Interviewer: An arginine sits on a helix of the target, among alanine, isoleucine and leucine side chains. The target is a stress-response A/B barrel domain-containing protein from Chloroflexota, with this sequence: MIRHIFLGKARAEATPEQLEELCAAWRSLVGQVPGLRSLVAGRNISPRDQQYTVALVADLDDMEAWERYMQHPAHVAISQRLTSKLIQSDGRAMVQLVMEGQ

The binder is a nanobody, which starts as: EVQLVESGGGLVQPGGSLRLSCAASGRTSGLLLMAWYRQAPGKGRELVAGILGSIDTDYADSVKGRFTISRDNAKNTLYLQMNSLRPEDTAVYYCAAERKIYDPNNIFAESSFSYWGQGTLVTVSS

Predicted structure:
């Protein structure tokens, strides 16, 4: 199993409400992308570090499922219509982890 | 499990303005897509405007520059501000909502929406 983690820094004009809408859009991908097992997303509530202001954690069957997720037309539409407007292009980070005990 | 109720329709002279409202109730969390459709007498339903979340909007060419879609999630309400109204804007206006993007190439396609209101009549006549 692969765990995909994305961190993003909101643009100055993005509101907390808009960031919640983005998170809801990401969650809507569950059930639409083959091999996407789960997706958790939310705003960073840390009082100590706001370098990144939103995050998602997605669990996928394997790296082929991750490629399908990244290229899925619904995901691309969310990226083009919401993520690009709300998240700084140079304020993004992502990793994929191999999860044991799948 | 979601109910949509439109209001604000009425009779208006050409060049006038109206603001339509659509109140959403029930399990309203996660309504990602919302739209206004309209149906003129003897015609099929057509998209007027759509909104993804509260910021990404699309408009029919015939209403661009005259109509503005917006939404207030705190009130669970979708709006359509209609300015410079014309006789061809006469129609029943419907509110629609959905949680998922089913057609990424046409995200506001009529078939994508699971929830529909009953409509509100707008008549533009002198």
């Amino acid at each position: 199993m692969i765990r995909h983690i994305f961190l993003g820094k909101a643009r100055a004009e993005a509101t907390p409400e808009q960031l919640e809408e983005l998170c809801a859009a990401w969650r809507s991908l569950v059930g639409q992308v083959p091999g996407l097992r789960s997706l958790v997303a939310g705003r960073n509530i840390s009082p100590r570090d706001q370098q990144y202001t939103v995050a998602l954690v997605a669990d996928l069957d394997d790296m082929e499922a991750w490629e399908r997720y990244m290229q899925h037309p619904a995901h691309v539409a969310i990226s083009q219509r919401l993520t690009s407007k709300l998240i700084q292009s140079d304020g993004r980070a992502m990793v994929q982890l191999v999860m044991e005990g799948q | 499990e979601v109910q949509l109720v439109e209001s604000g329709g009425g009779l208006v002279q050409p060049g006038g303005s109206l603001r339509l409202s659509c109140a959403a109730s029930g399990r309203t969390s996660g309504l990602l897509l919302m739209a206004w459709y309209r149906q003129a007498p003897g015609k099929g339903r057509e998209l007027v405007a759509g909104i993804l979340g509260s910021i990404d909007t699309d408009y029919a060419d015939s209403v661009k520059g005259r109509f503005t879609i917006s939404r207030d999630n705190a009130k669970n309400t979708l709006y359509l501000q209609m300015n410079s109204l014309r006789p061809e804007d006469t129609a029943v206006y419907y509110c629609a909502a959905e949680r998922k993007i089913y057609d990424p190439n046409n995200i506001f396609a009529e078939s994508s929406f699971s929830y529909w209101g009953q409509g509100t009549l707008v008549t533009v006549s002198s």

How do they meet?

Designer: Every structure and binding effect here is a prediction, not an experimental finding. Numbering is sequential along each chain, with no antibody scheme. That arginine, R81, meets the binder's L52, D56 and D58 in CDR2 and I107 in CDR3. CDR2 also reaches the target's E21 on another helix.

Interviewer: The first candidate carries S54A in CDR2 and Y102P in CDR3. Does it have better affinity than the start?

Designer: No, predicted affinity is far poorer. S54 hydrogen-bonds to the target's E21 through both backbone and side chain, while Y102 only grazes Q32. Alanine lacks the hydroxyl and proline restricts the backbone, but no reliable pose emerges to show which matters.

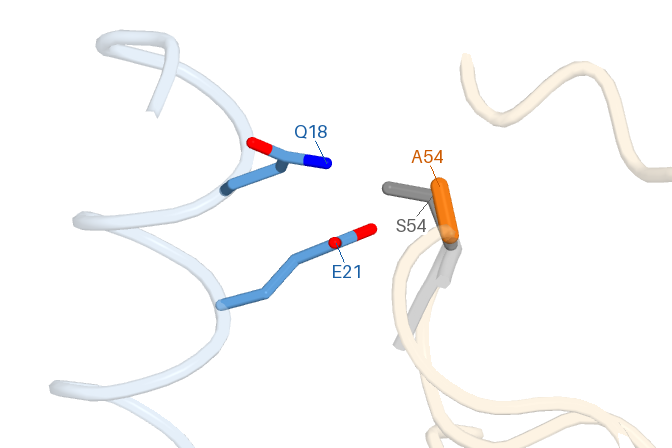
S54A near the target's Q18 and E21, with the old side chain gray, the new one orange and target residues blue. These views use one predicted model apiece and draw its polar contacts as dashes; the text counts only contacts that most of the models share.

Interviewer: What do S54R and, in CDR3, I107E do to complex formation?

Designer: It is predicted to be strongly disfavoured, with no dependable pose. Arginine might seem to suit the target's E21, but it is much bulkier than the serine bonded there. Likewise, glutamate complements the charge of the target's R81 but removes the isoleucine lying against it. Either could be responsible.

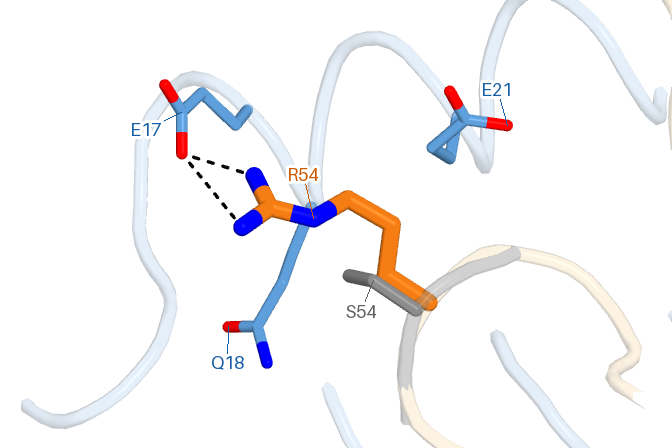
S54R beside the target's E17, Q18 and E21.

Interviewer: Could L52F and D56S, both in CDR2, weaken the interaction?

Designer: Unlikely; they are predicted to strengthen it, giving the best design so far. F52 keeps leucine's contacts with the target's R81 and L82 and adds A77 and I78, plausibly covering that hydrophobic patch better. S56 trades salt bridges to R81 and K85 for a hydrogen bond to R81. The binder shifts, bringing its I101 onto the target's P73, A74 and A77, while its N73 loses a hydrogen bond to E17 and its K100 eases off Q32. Both replacements carry forward.

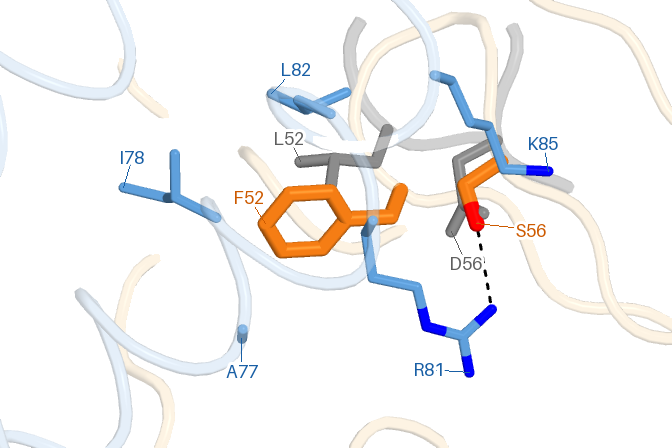
L52F and D56S with the target's A77, I78, R81, L82 and K85.

Interviewer: Does L32H in CDR1, with F52R, improve on that design's affinity?

Designer: No, computed affinity is far poorer. L32 rests on the target's A25 and F52 on the hydrophobic patch. Polar replacements probably suit those surfaces badly, and arginine brings a positive charge toward R81, though this candidate cannot be placed with confidence.

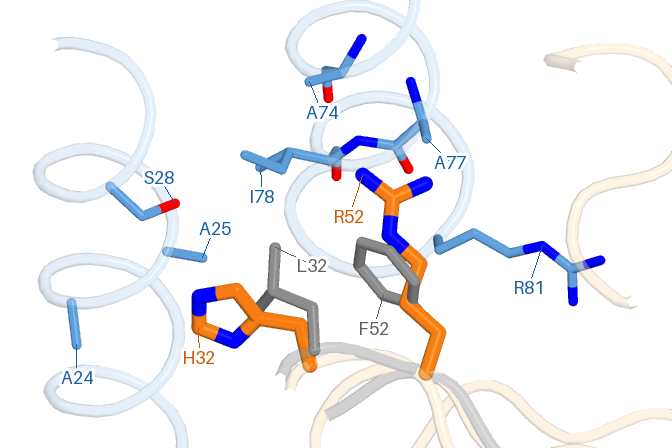
F52R and L32H laid onto the earlier design's pose, near the target's A25, I78 and R81.

Interviewer: What is the forecast for complex formation with F52W and S56W?

Designer: It is predicted to be strongly disfavoured. W52 touches the same target residues as phenylalanine, and W56 lies against R81 without serine's hydrogen bond. The binder moves, its D58 loses the salt bridge to R81, and its I101 leaves P73 and A74. Two tryptophans may be too bulky here.

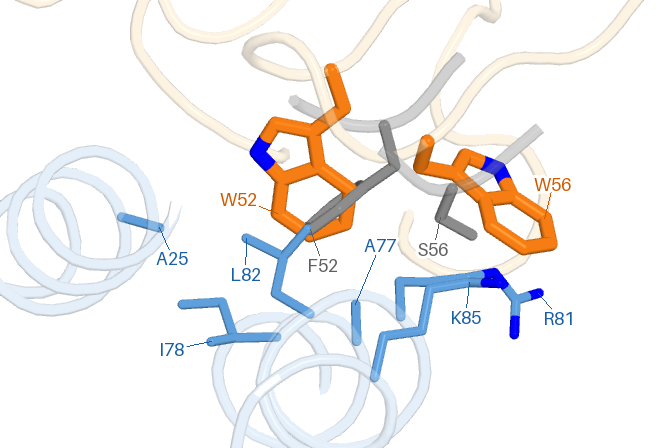
F52W and S56W by the target's A77, I78, R81, L82 and K85.

Interviewer: Could S56V, with F108M in CDR3, weaken the interaction?

Designer: Yes, the predicted weakening is large. V56 touches the target's R81 and K85 but cannot make serine's hydrogen bond. F108 only skims R81, and M108 has no lasting contact. The binder's P104 gains a backbone hydrogen bond to R81, but the D58 salt bridge goes again, which may matter more.

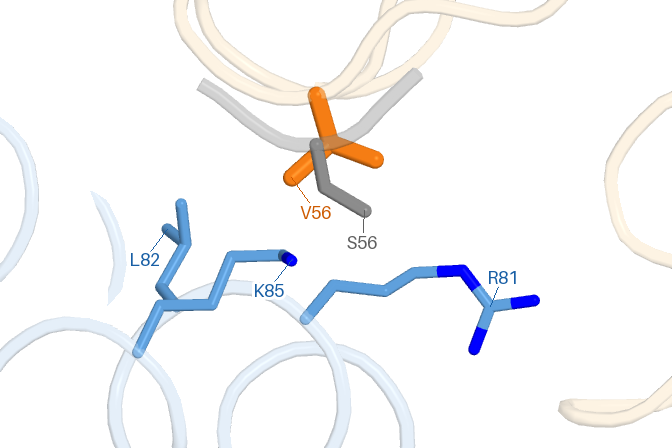
S56V next to the target's R81, L82 and K85.

Interviewer: Do L32T and D58I give better affinity than the best design so far?

Designer: No, it is expected to be far poorer, and no trustworthy pose appears. Threonine offers the target's A25 less hydrocarbon than leucine does, and isoleucine cannot form aspartate's salt bridge with R81. Either loss could contribute.

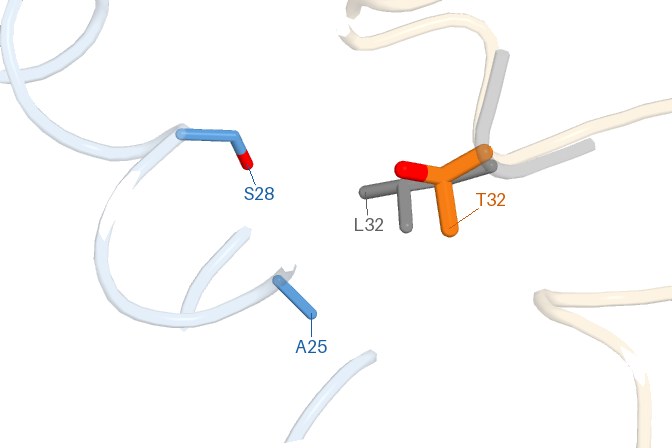
L32T near the target's A25 and S28.

Interviewer: How does complex formation fare with S54K and D58Q?

Designer: It is predicted to be strongly disfavoured. K54 leans on the target's E21 without serine's hydrogen bonds, and forms no salt bridge despite the opposite charge. Neutral Q58 hardly reaches R81, and the binder's S56 stops packing there. Both replacements give up specific polar contacts, a likely reason for the drop.

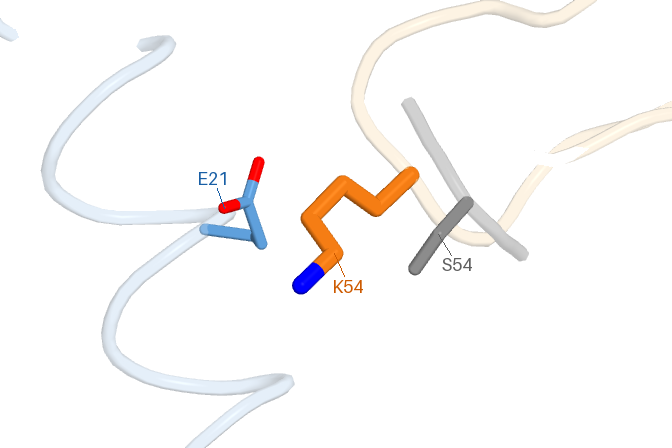
S54K beside the target's E21.

Interviewer: Might I55D in CDR2 and P104N in CDR3 weaken the interaction?

Designer: Yes, greatly, by prediction. I55 nestles against the target's Q18, L82 and L86, whereas D55 hydrogen-bonds to Q18 and pairs with K85. N104 keeps proline's contacts with P73, V76 and A77, and the binder's K100 regains Q32. The new polar bonds may not repay uncovering the leucines, though losing proline's rigidity could also count.

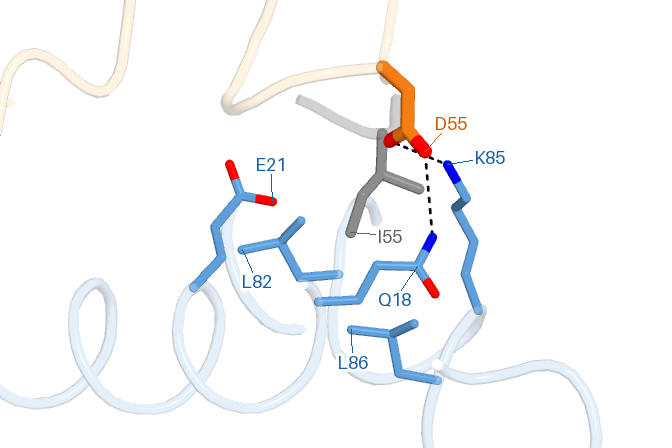
I55D among the target's Q18, E21, L82, K85 and L86.

Interviewer: Is affinity better with F52Y and S56Y?

Designer: No, modelled affinity is poorer. Y52 keeps the target's A77, R81 and L82 but loses I78, and Y56 meets R81 without a hydrogen bond. The binder's I55 gains contact with K85, but the D58 salt bridge and I107 packing both go, suggesting a looser hold on R81.

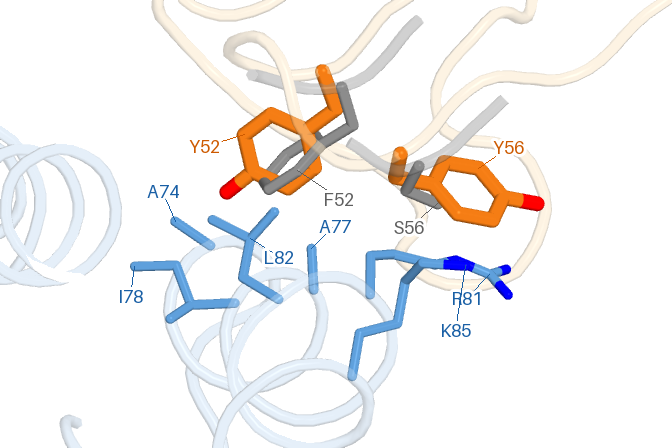
F52Y and S56Y with the target's A77, I78, R81, L82 and K85.

Interviewer: What happens to complex formation with G53L and S56D in CDR2?

Designer: It is predicted to be favoured, and this becomes the best design so far. Glycine scarcely meets the target's E21, while leucine has a side chain to lay against it. Restoring D56 exchanges serine's hydrogen bond for salt bridges to R81 and K85. Both plausibly help, so the earlier gain may have come despite D56S, though no candidate isolates it.

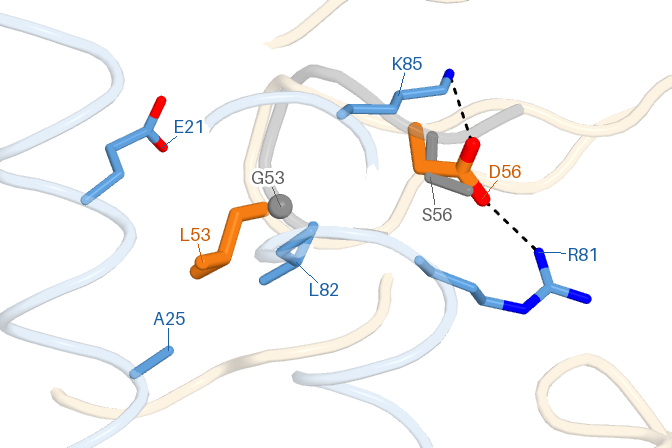
S56D and G53L near the target's E21, A25, R81, L82 and K85.

Interviewer: Could N105D and S114A, in CDR3, weaken the interaction?

Designer: Unlikely; it is predicted to stay similar. Residue 105 just brushes the target's Q80 in either form, and 114 has no persistent contact as serine or alanine. Both seem peripheral, and neither replacement is kept.

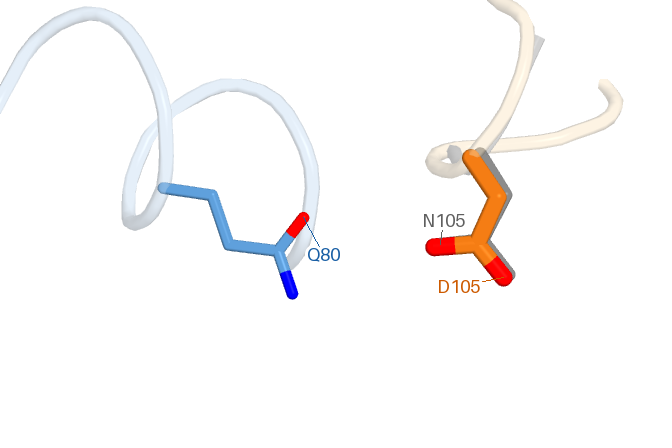
N105D beside the target's Q80.

Interviewer: Does L53M, with K100R in CDR3, give better affinity?

Designer: Yes, predicted affinity is better, and both carry forward in the best design so far. Flexible methionine keeps the target's E21 and also reaches A25. R100 settles against Q32, which lysine only grazes, and the binder's R99 gains a backbone hydrogen bond there, although its I55 loses contact with E21. A closer fit in either loop could explain the gain.

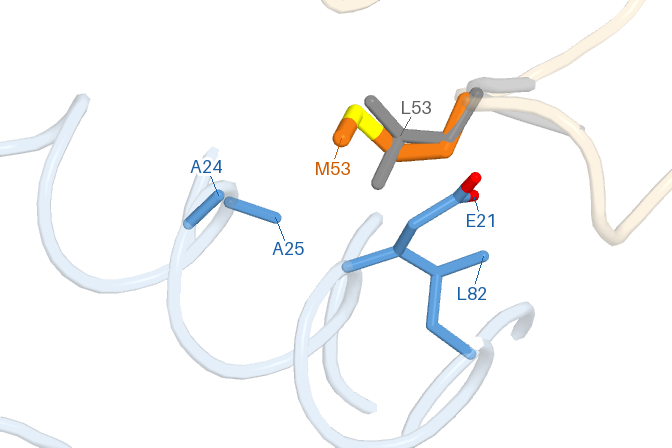
L53M with the target's E21, A24, A25 and L82.

Interviewer: What do you expect for complex formation with D56Y and, in CDR3, I101W?

Designer: It is predicted to be strongly disfavoured. Y56 still touches the target's R81 but forfeits the salt bridges. W101 keeps P73 and loses A74 and A77, perhaps being too large to sit close. The binder's D58 salt bridge and R99 hydrogen bond also go, and new contacts from its L32 to S28 and its P104 to R81 apparently cannot compensate.

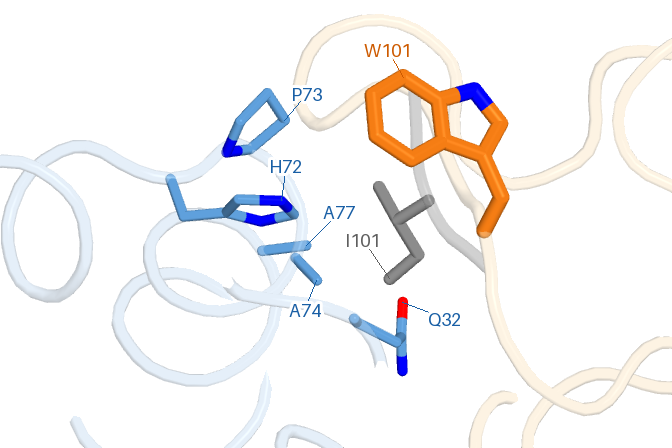
I101W near the target's Q32, H72, P73, A74 and A77.

Interviewer: Could M53R and S54A weaken the interaction?

Designer: Yes, a large weakening is predicted, with no convincing pose. Arginine puts a charge where methionine lies on the target's E21 and A25, and alanine removes the hydroxyl bonded to E21. Every candidate lacking S54 fares badly, which suggests it matters, although each carries another replacement too.

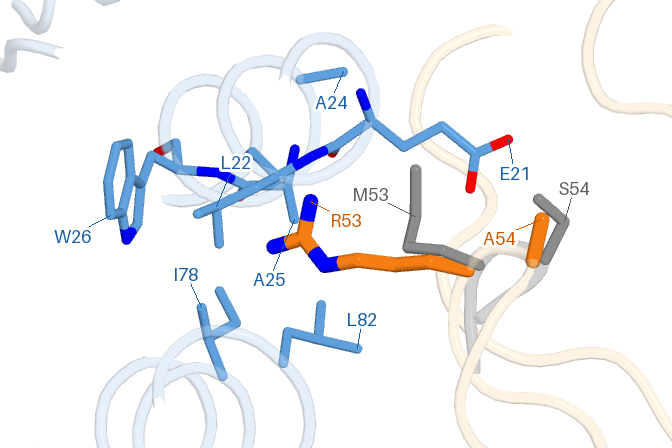
M53R and S54A laid onto the earlier design's pose, near the target's E21, A25 and L82.

Interviewer: Do F52Y and I107L improve affinity?

Designer: No, computed affinity is far poorer. Y52 covers the same patch as phenylalanine and L107 still meets the target's R81, so their own contacts do not explain it. Elsewhere, the binder's L32 and M53 leave A25 and its R99 loses the bond to Q32, possibly reflecting a subtle misfit.

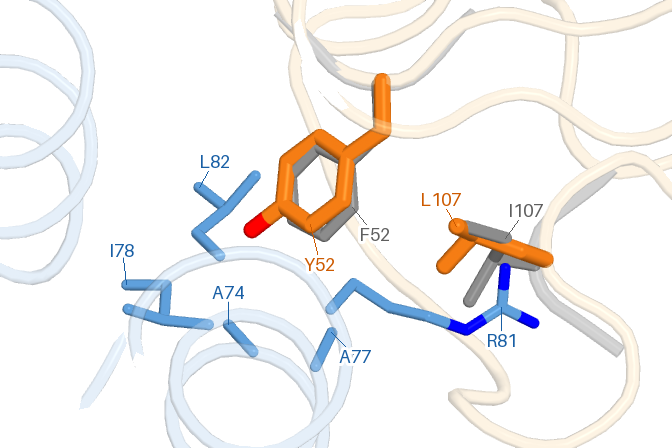
F52Y and I107L by the target's A74, A77, I78, R81 and L82.

Interviewer: How do R99Y and Y102V, in CDR3, affect complex formation?

Designer: They are predicted to leave it about unchanged, and are not kept. Residue 99 bonds to the target's Q32 through its backbone, which tyrosine also supplies, and 102 only skims P73 either way. The binder's M53 gains contact with L82 without evident benefit.

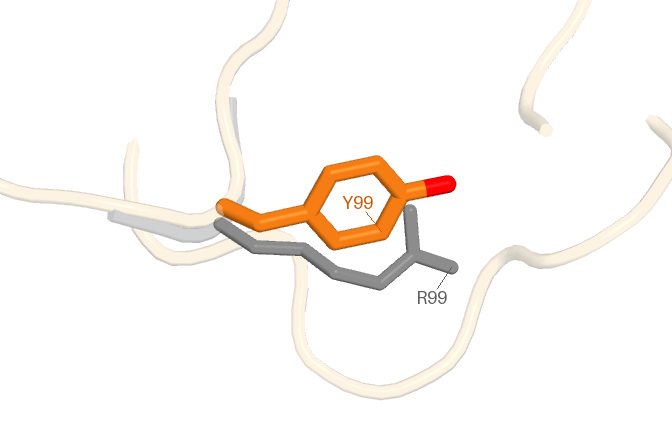
R99Y, with no target residue close enough to be drawn.

Interviewer: Might D56E, with D103N in CDR3, weaken the interaction?

Designer: Yes, it is expected to. E56 pairs with the target's K85 and still touches R81, but neither it nor the binder's D58 now forms a salt bridge with that arginine. N103 loses aspartate's faint contact with P73. Glutamate's extra length may misplace the charge.

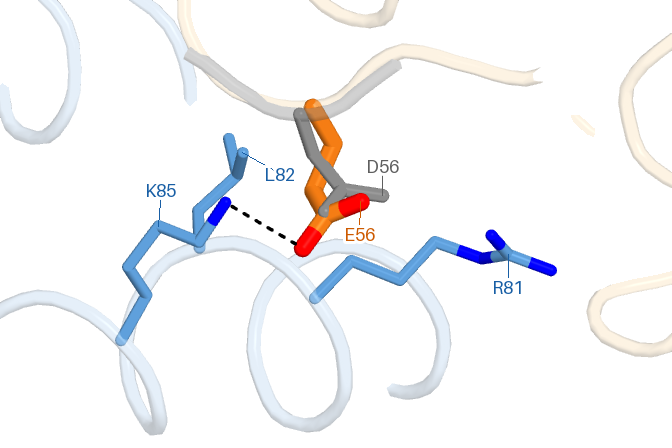
D56E next to the target's R81, L82 and K85.

Interviewer: Does F52Y with I55P give better affinity than the best design so far?

Designer: No, predicted affinity is far poorer, and the pose is uncertain. I55 rests on the target's Q18 and L82 and makes a backbone hydrogen bond to K85, an arrangement proline could distort. Tyrosine adds a hydroxyl at the hydrophobic patch and appears only in poorer candidates, though never alone.

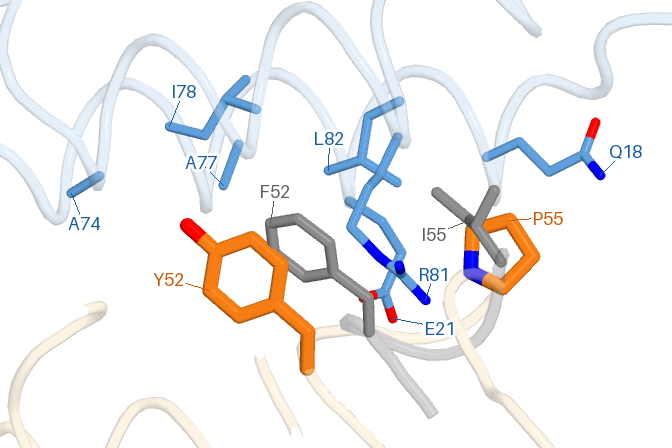
F52Y and I55P with the target's Q18, A77, I78, R81 and L82.

Interviewer: Which design comes out best overall?

Designer: The one carrying L52F, G53M and K100R, with D56 restored. It is predicted to bind far better than the start, with a confidently modelled interface. Its sequence is: EVQLVESGGGLVQPGGSLRLSCAASGRTSGLLLMAWYRQAPGKGRELVAGIFMSIDTDYADSVKGRFTISRDNAKNTLYLQMNSLRPEDTAVYYCAAERRIYDPNNIFAESSFSYWGQGTLVTVSS

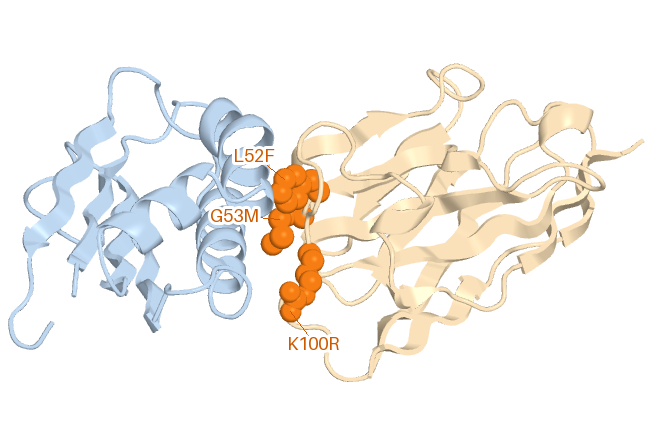
The whole final complex, with the target pale blue, the binder pale orange and side chains that differ from the start as orange spheres.

Interviewer: So what does this target want from a binder?

Designer: The predictions favour an interface centred on CDR2: phenylalanine at 52 over the target's A77, I78, R81 and L82, methionine at 53 across E21 and A25, serine at 54 bonded to E21, and isoleucine at 55 against Q18 and L82. Short acidic side chains at 56 and 58 pair with R81, with 56 also reaching K85. Around these, the binder's L32, I101, P104 and I107 supply nonpolar packing, while R100 and the backbone of 99 meet the target's Q32.

They disfavour added charge at 52, 54 or 55, rings larger than phenylalanine at 52, bulk at 56 or 101, and changes that break the binder's D58 away from R81. Since the replacements come in pairs, each preference for a single position remains an inference.